# Antibody edits against a Rhodobacterales N-acetyltransferase domain-containing protein

The surface covered by the starting antibody Fv consisted mostly of loops, with acidic and hydrophobic side chains in one stretch and basic ones in another. It belonged to an N-acetyltransferase domain-containing protein from Rhodobacterales, of which the sequence may be a single domain. All structures and outcomes here were predicted by a model, and none was measured.

Target: MNNTVENIYKTPCLTIRNFADSDWKRLQGFGGKPQVARMMMSLKSPWSEQDVKIWMKRAPYCGRLGFRAGIYLGADLIGFVGIGGNPASCAYAIDPDYWGKGYASEAFHGLLSHCFKHLGLEFVEADHFTDNPASGRILQKSGFVQTGTDMGESAARLEPAPNITYRLTKSQFKAKTDEIS

Starting design: VH: DVQLQESGPSLVKPSQTLSLTCSVTGDSLTRKLWSWIRKFPGNRLEYMGYVFDGDITYYNPSLKSRISITRDTSKNQYYLDLNSVTTEDTATYYCANLFRGYWGQGTLVTVSA VL: DIVLTQSPATLSVTPGNSVSLSCRASQSVGRSLHWYQQKSHESPRLLIKYATTLESGIPSRFRGRGRGTRFRLSINSVETEDFGMYFCQQSNALPLTFGGGTKLEIK

In silico complex, binder last:
């Protein structure tokens, strides 16, 4: 009997947990779209079954920093979050069919809260390509502060593209969360 | 300044695996596409593939399933393994990041019985 | 694979004269074409990126032009340090591919 993996955290609408083996088709379907993959560092477009399955299994959550996890609305996989590296860097993606509903902000805030509160995260980096300003708004809403600009590389782009870089400390996150609350 | 340095054997026997290391100093491996390129006798250059964050790779189909590119970010090194070599794999091998213009100095690998 | 054809294969020139090297792509690469110089026993050196943008530290006598399938590298008033091999490389599609090269040699 295939059982769902343990939840990592929940938000009002969402459950974040490890991928099930059967999720590869759903993940390929939205993550391989150019409009998603081109905004991410590690997604390909087109995204082969073999590559999706490898990507999906690479960093399961096991109670520590350095993981990728699925964003679920009920039983539906609608996106993913990730955090890893040294220094730690984070990312998220949402299926375009679910954009404009606040799910990205909700899942991402939950990721940051979980990692700062329970996993010993002290600070984290992030970036977005300049042609994706919506991501910038979500990062700034979470308390990220711009650190610069660079030319970012991506598996879905065959050339570097302009990006904006950010950093968030634990104290900055707490201050921003207290301000909103 | 960023420096790339290839290291490994200069002579490999047919049917063996060619293994090379690229040591990178002055920059981190993270968030960049790190490639292997080779130059055959007669000056023909061939793009072999890359490794990227998340251990995402691309391999030139011309190498079939013989190639593997991996990295170790704690050592700031990335690696080439080319299986089942023949004399036609004799070339100078370069590690590089083509988008940023970084190249190693190259290492000649001869495949000979 | 996108084939890059360089011509001429060899170009003999007296220092002080100007030269132009050609690179043709088997299909459009837009502006995603780059030029390298390689001297004997050295690694390739990036000269021009994205068809026309001069890489930092490269002398202004080098100039790139072109878009689509036809590209040229010009060297105004060739100097003795310019002799060597020149390669074009495209980044429009995987696998990345290189031209066969043009050898620039003293006349």
């Amino acid at each position: 009997m295939n059982n769902t993996v343990e939840n990592i955290y929940k938000t009002p609408c969402l459950t974040i947990r490890n991928f099930a083996d059967s999720d590869w088709k759903r993940l390929q379907g939205f993550g391989g779209k150019p409009q998603v993959a081109r905004m991410m560092m590690s997604l390909k477009s087109p995204w082969s079954e073999q590559d999706v399955k490898i990507w999906m299994k690479r960093a399961p959550y096991c109670g520590r920093l350095g993981f990728r996890a699925g964003i679920y609305l009920g039983a539906d996989l609608i996106g993913f979050v990730g955090i890893g590296g040294n220094p730690a860097s984070c990312a998220y993606a949402i299926d375009p069919d679910y954009w404009g509903k606040g799910y990205a902000s909700e899942a991402f805030h939950g990721l940051l809260s979980h990692c700062f509160k329970h996993l010993g995260l002290e600070f984290v980096e992030a970036d977005h390509f300049t042609d994706n300003p919506a991501s910038g708004r979500i990062l700034q809403k979470s308390g990220f502060v711009q650190t610069g600009t660079d030319m970012g590389e991506s598996a879905a782009r065959l050339e570097p593209a302009p990006n904006i870089t950010y950093r968030l400390t634990k104290s900055q996150f707490k201050a921003k969360t207290d301000e909103i609350s | 300044d960023v420096q790339l340095q290839e290291s490994g054997p200069s002579l490999v026997k047919p049917s063996q695996t060619l293994s090379l290391t690229c040591s990178v100093t002055g920059d981190s491996l993270t968030r960049k596409l790190w490639s292997w390129i080779r130059k055959f006798p007669g000056n023909r250059l061939e793009y072999m593939g890359y490794v990227f964050d998340g251990d995402i790779t691309y391999y030139n189909p011309s190498l079939k399933s013989r190639i593997s590119i991996t990295r170790d970010t704690s050592k700031n090194q990335y690696y080439l393994d080319l299986n089942s070599v023949t004399t036609e794999d004799t070339a100078t091998y370069y590690c590089a990041n083509l988008f940023r213009g970084y190249w190693g100095q190259g290492t000649l690998v001869t495949v000979s019985a | 694979d996108i084939v890059l054809t360089q011509s001429p294969a060899t170009l003999s020139v007296t220092p002080g004269n100007s030269v132009s090297l050609s690179c043709r792509a088997s299909q459009s690469v837009g502006r995603s074409l780059h030029w390298y110089q390689q001297k004997s026993h050295e690694s390739p050196r990036l000269l021009i990126k994205y068809a026309t943008t001069l890489e930092s530290g490269i002398p202004s006598r080098f100039r790139g032009r072109g878009r689509g399938t036809r590209f040229r590298l010009s060297i105004n008033s060739v100097e003795t340090e310019d002799f060597g091999m020149y390669f074009c490389q495209q980044s429009n599609a995987l696998p990345l591919t290189f031209g066969g090269g043009t050898k620039l040699e003293i006349k």

H: and L: mark the binder's heavy and light chains, and unprefixed residues are the target's. Numbering is sequential along each chain. Each step edited the template, the best design so far, and was compared with it.

## Step 1: L:A93->Y

L:A93, in CDR-L3, only grazed L158. The L:A93->Y variant showed greatly reduced predicted binding. It could not be placed reliably on the target, perhaps because the ring needed more room than alanine occupied.

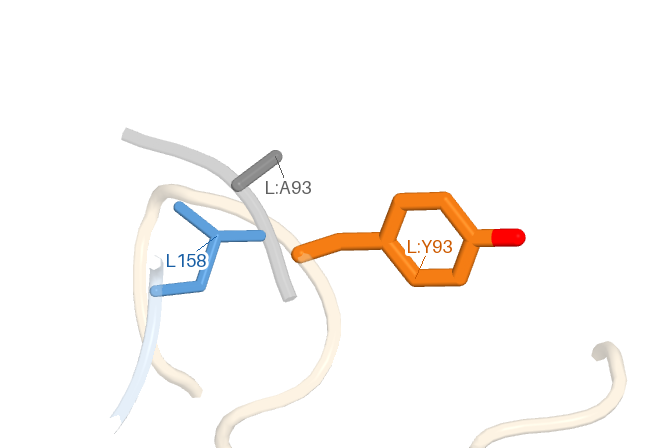
L:A93->Y beside L158, with the old side chain gray, the new one orange and target residues blue. Throughout, dashed lines are the polar contacts of just the one model drawn; the text goes by what most predictions agree on, which may be fewer bonds.

## Step 2: H:I56->Y

H:I56, in CDR-H2, rested against S42. In predicted binding, the tyrosine variant was severely impaired. No dependable binding geometry emerged, suggesting that the site suited a compact side chain better.

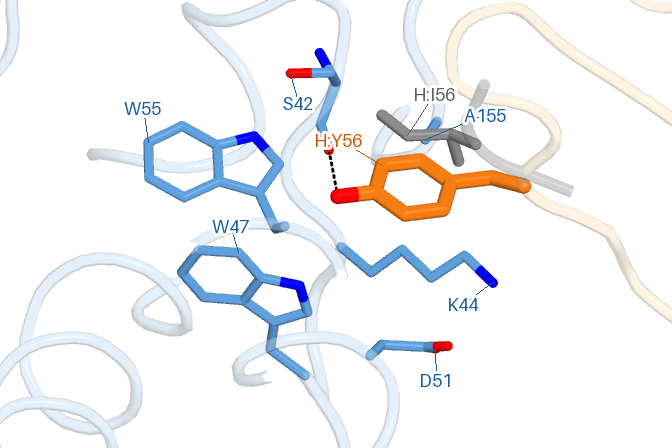
H:I56->Y with S42, K44, W55 and A155.

## Step 3: H:K32->D

H:K32, in CDR-H1, lay against E153. Of the template and the aspartate variant, the template was by far the better predicted binder. The variant's placement was uncertain; a negative charge beside E153 may have been repelled.

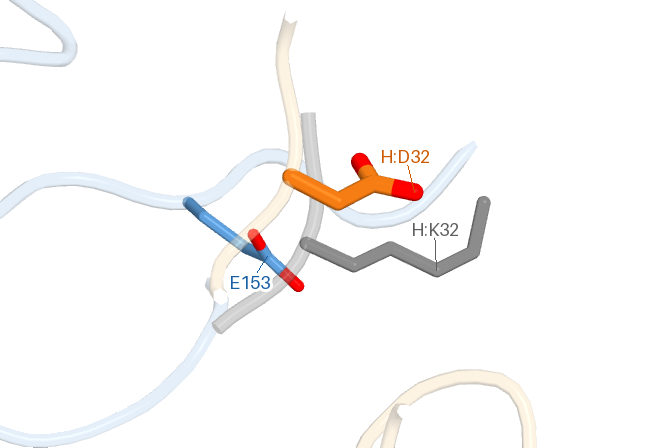
H:K32->D beside E153.

## Step 4: H:L33->W

H:L33, in CDR-H1, hydrogen-bonded to E153 through its backbone. With tryptophan there, affinity was predicted to fall steeply. The complex could not be modelled convincingly, possibly because the indole crowded the E153 loop.

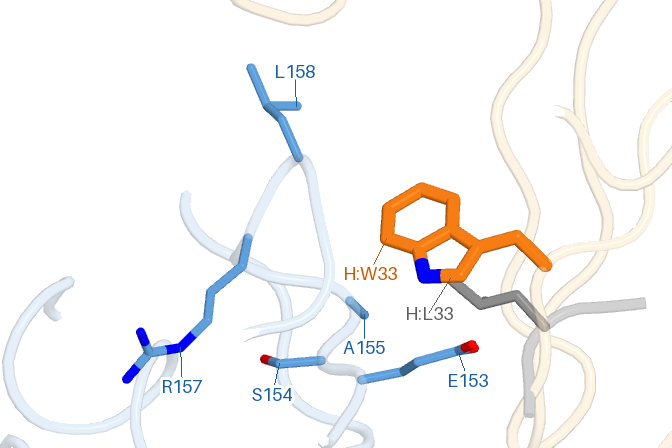
H:L33->W with E153, S154, A155, R157 and L158.

## Step 5: H:L33->Y

Tyrosine, a smaller aromatic, replaced the same leucine, whose backbone bonded to E153. For predicted binding, H:L33->Y was very harmful. Again no reliable pose appeared, consistent with a space that accommodated rings poorly.

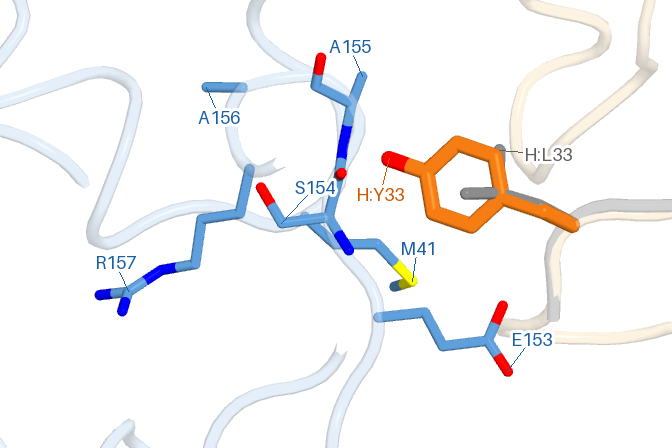
H:L33->Y, laid onto the earlier design's pose, with M41 and the loop from E153 to R157.

## Step 6: H:Y50->I and H:I56->W

In CDR-H2, H:Y50 brushed K44 and A155, while H:I56 leaned on S42. The double variant showed much weaker predicted binding. Its position on the target was unresolved. Bulk at H:56 would fit step 2, but neither edit could be blamed alone.

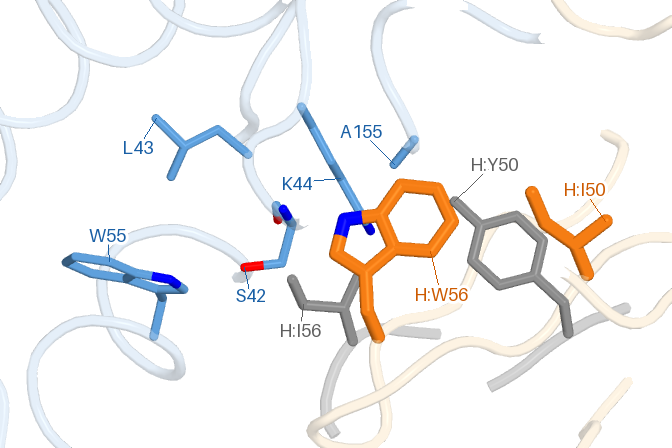
H:Y50->I and H:I56->W with S42, L43, K44, W55 and A155.

## Step 7: H:G54->D and L:E55->D

H:G54, in CDR-H2, made a backbone hydrogen bond to R58; L:E55, in CDR-L2, had no lasting target contact. In predicted binding, the pair was greatly improved, and both edits entered the template.

H:D54 kept the backbone bond, packed against S42 and R58, hydrogen-bonded to S42 and formed a salt bridge with R68. L:D55 still made no steady contact. A carboxylate among arginines was a plausible explanation, although the edits were never tested separately.

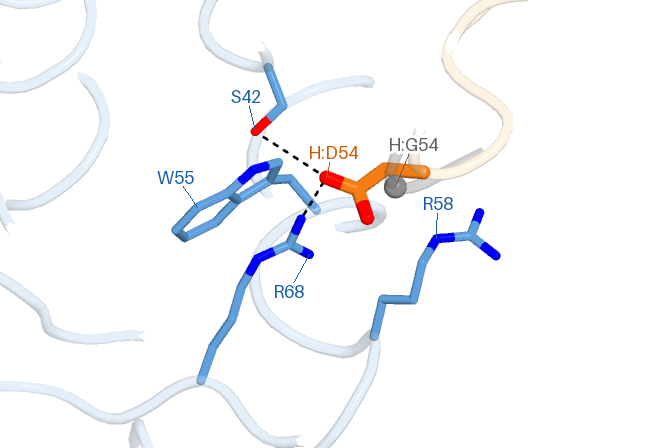
H:G54->D with S42, W55, R58 and R68.

## Step 8: L:S32->K

L:S32, in CDR-L1, only just reached E159 in this template. Neither the template nor the lysine variant was the clearly better predicted binder, so serine stayed. L:K32 formed a salt bridge with E159, whose benefit may have been offset by desolvating and ordering the lysine.

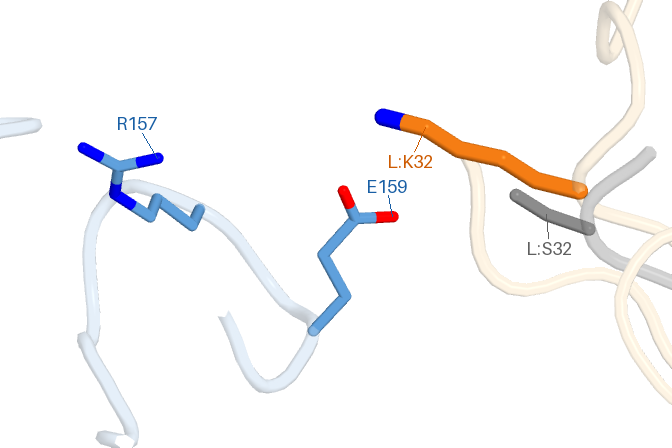
L:S32->K with R157 and E159.

## Step 9: H:R31->G and H:L33->F

In CDR-H1, H:R31 packed against M41 and formed a salt bridge with D127, and H:L33 made its backbone bond to E153. With both edits, affinity was expected to drop sharply. No trustworthy pose was found. Losing the arginine, adding another ring at H:33, or both could have been responsible.

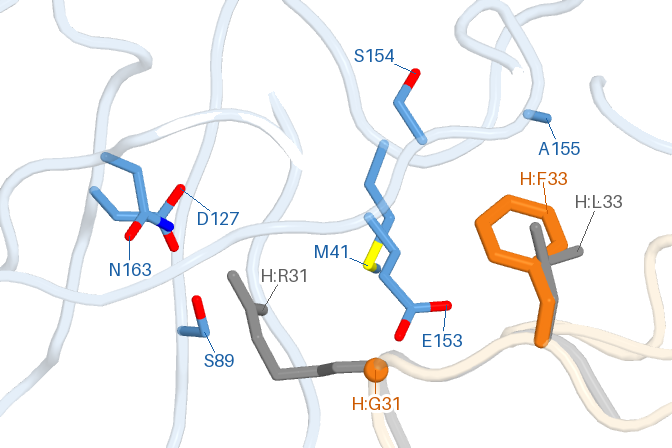
H:R31->G and H:L33->F, laid onto the earlier design's pose, with M41, D127, E153 and nearby residues.

## Step 10: H:F52->N

H:F52, in CDR-H2, lay across M41, E153, S154 and A155. The asparagine edit was highly detrimental to predicted binding. The variant had no well-defined placement, probably because a small polar amide could not replace a ring bridging two target loops.

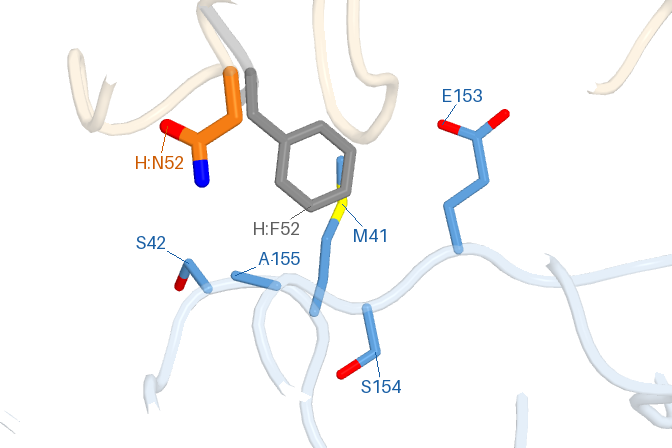
H:F52->N with M41, S42, E153, S154 and A155.

## Step 11: H:N97->Y

H:N97, in CDR-H3, made only marginal contact with E153 by this stage. The tyrosine variant showed improved predicted binding and became the template.

H:Y97 both hydrogen-bonded to E153 and packed against it, so its longer reach probably helped. Elsewhere, H:D54 gained a salt bridge with R58, H:I56 met A155 and L:S91 met E159. H:K32 lost its packing on E153, and H:R100 lost both its salt bridge with E153 and its hydrogen bond to the M151 backbone. The gain may have reflected this wider rearrangement too.

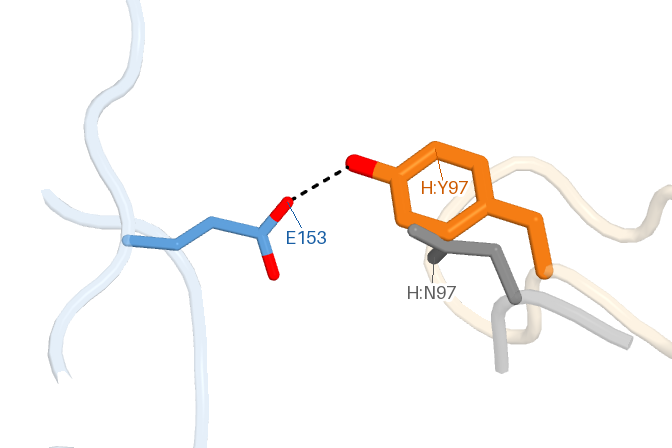
H:N97->Y beside E153.

## Step 12: L:L94->W

L:L94, in CDR-L3, sat against L158. Binding-wise, the tryptophan variant was predicted to be impaired. L:W94 still packed on L158, but H:I56 lost a contact with K44. The larger ring may have shifted the fit without finding a new partner.

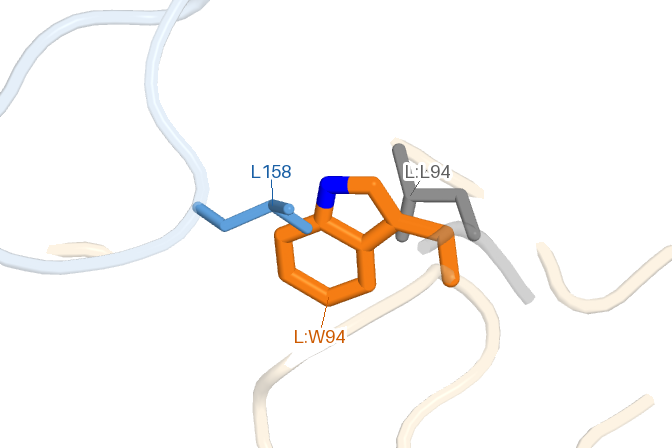
L:L94->W beside L158.

## Step 13: L:Y50->E

L:Y50, in CDR-L2, packed against E159. Between the template and the glutamate variant, predicted binding favored the template. H:K32 regained contact with E153, but L:E50 put a negative charge close to E159, likely trading ring packing for repulsion.

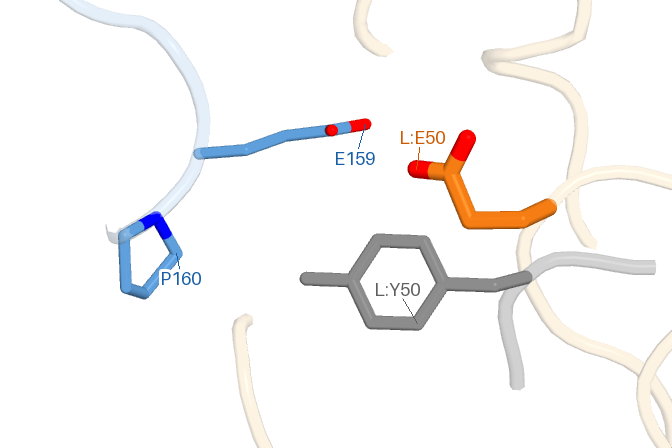
L:Y50->E with E159 and P160.

## Step 14: H:L33->K

H:L33 still offered E153 its backbone hydrogen bond. With lysine there, affinity was predicted to rise substantially, and the edit was carried forward.

H:K33 kept that bond, packed against E153 and hydrogen-bonded to the backbone of S154 and R157, while H:T57 lost its backbone bond to K44. A slender, flexible chain could apparently bring its amine to the loop's carbonyls where rings had fitted poorly, though those were tried on earlier templates.

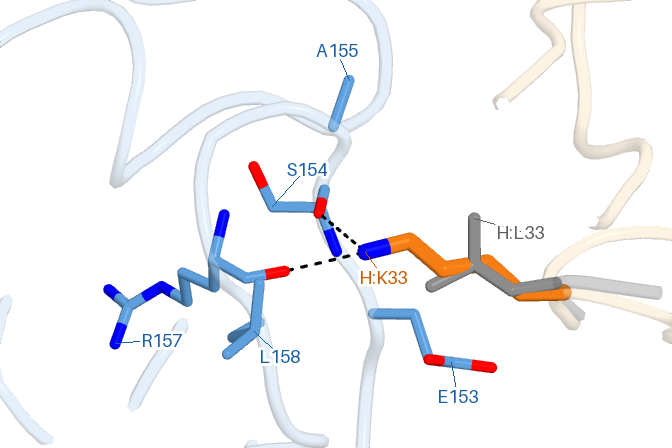
H:L33->K with E153, S154, A155, R157 and L158.

## Step 15: H:D55->E

H:D55, in CDR-H2, formed a salt bridge with R58. Lengthening it to glutamate was inconsequential for predicted binding, and aspartate stayed. H:E55 scarcely reached R58, and H:D54 stopped packing against that arginine. The contacts did not explain why these losses cost so little.

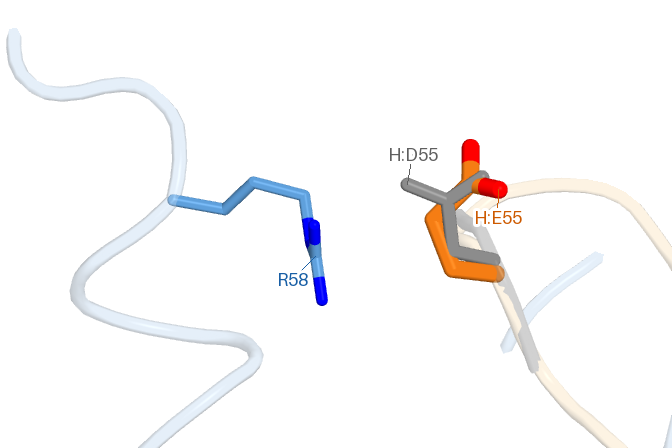
H:D55->E beside R58.

## Step 16: L:N92->W

L:N92, in CDR-L3, skimmed L158. The tryptophan variant showed essentially unchanged predicted binding and was not kept. L:W92 touched L158 just as lightly, so its extra surface presumably went unused.

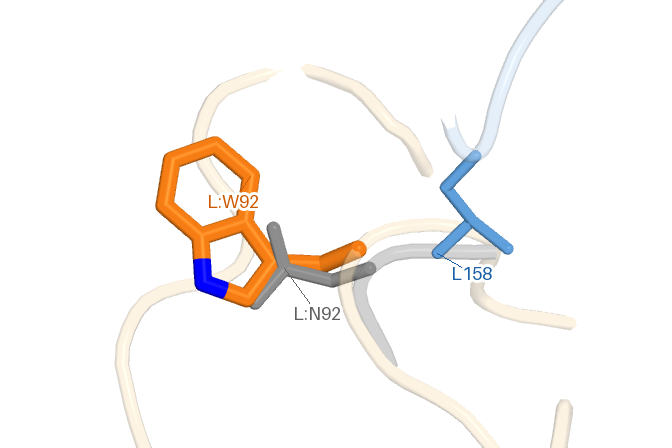
L:N92->W beside L158.

## Step 17: L:Y50->F

L:Y50 again began with its ring against E159. In predicted binding, the phenylalanine variant was about the same, and tyrosine stayed. L:F50 preserved the packing, and H:R31 gained a hydrogen bond to S89. Together with step 13, this suggested that an uncharged ring mattered more than the hydroxyl.

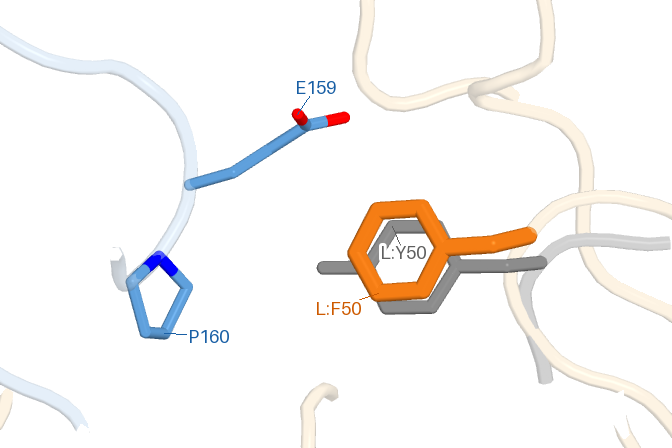
L:Y50->F with E159 and P160.

## The resulting design

The best design came from step 14 and carried H:L33->K, H:G54->D, H:N97->Y and L:E55->D. Its interface was modelled with confidence, and its predicted binding was far better than that of the starting design.

Sequence: VH: DVQLQESGPSLVKPSQTLSLTCSVTGDSLTRKKWSWIRKFPGNRLEYMGYVFDDDITYYNPSLKSRISITRDTSKNQYYLDLNSVTTEDTATYYCAYLFRGYWGQGTLVTVSA VL: DIVLTQSPATLSVTPGNSVSLSCRASQSVGRSLHWYQQKSHESPRLLIKYATTLDSGIPSRFRGRGRGTRFRLSINSVETEDFGMYFCQQSNALPLTFGGGTKLEIK

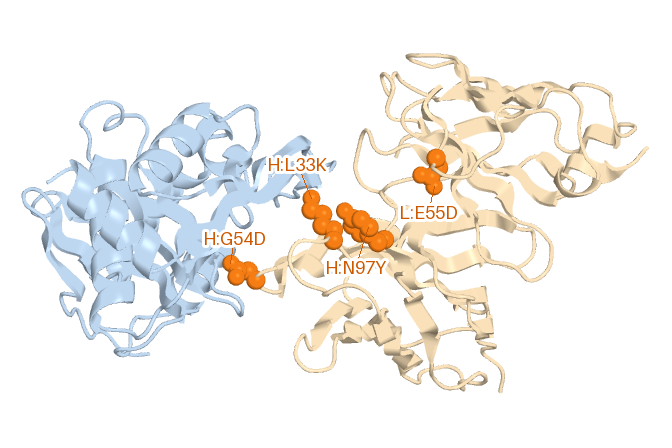
The whole final complex, with the target pale blue, the binder pale orange and side chains that differ from the start as orange spheres.

## What the predictions favored

Along the loop from E153 to P160, the predictions favored side chains that both packed and donated hydrogen bonds: lysine at H:33, reaching the loop's backbone, and tyrosine at H:97, reaching E153. They favored an aromatic at H:52 spanning that loop and M41, tyrosine or phenylalanine at L:50 against E159, and leucine over tryptophan at L:94 against L158. H:F99 also covered E159 and P160 but was never varied.

Around S42, R58 and R68, the favored design had aspartate at H:54, an acid at H:55 and a compact isoleucine at H:56. It retained H:R31 against M41 and D127. The evidence for H:54 and H:31 came only from paired edits.

The predictions argued against acids beside the target's glutamates, at H:32 and L:50, against aromatics at H:33, H:56 and L:93, and against giving up the H:52 ring. An added salt bridge at L:32 or extra bulk at L:92 brought no predicted gain.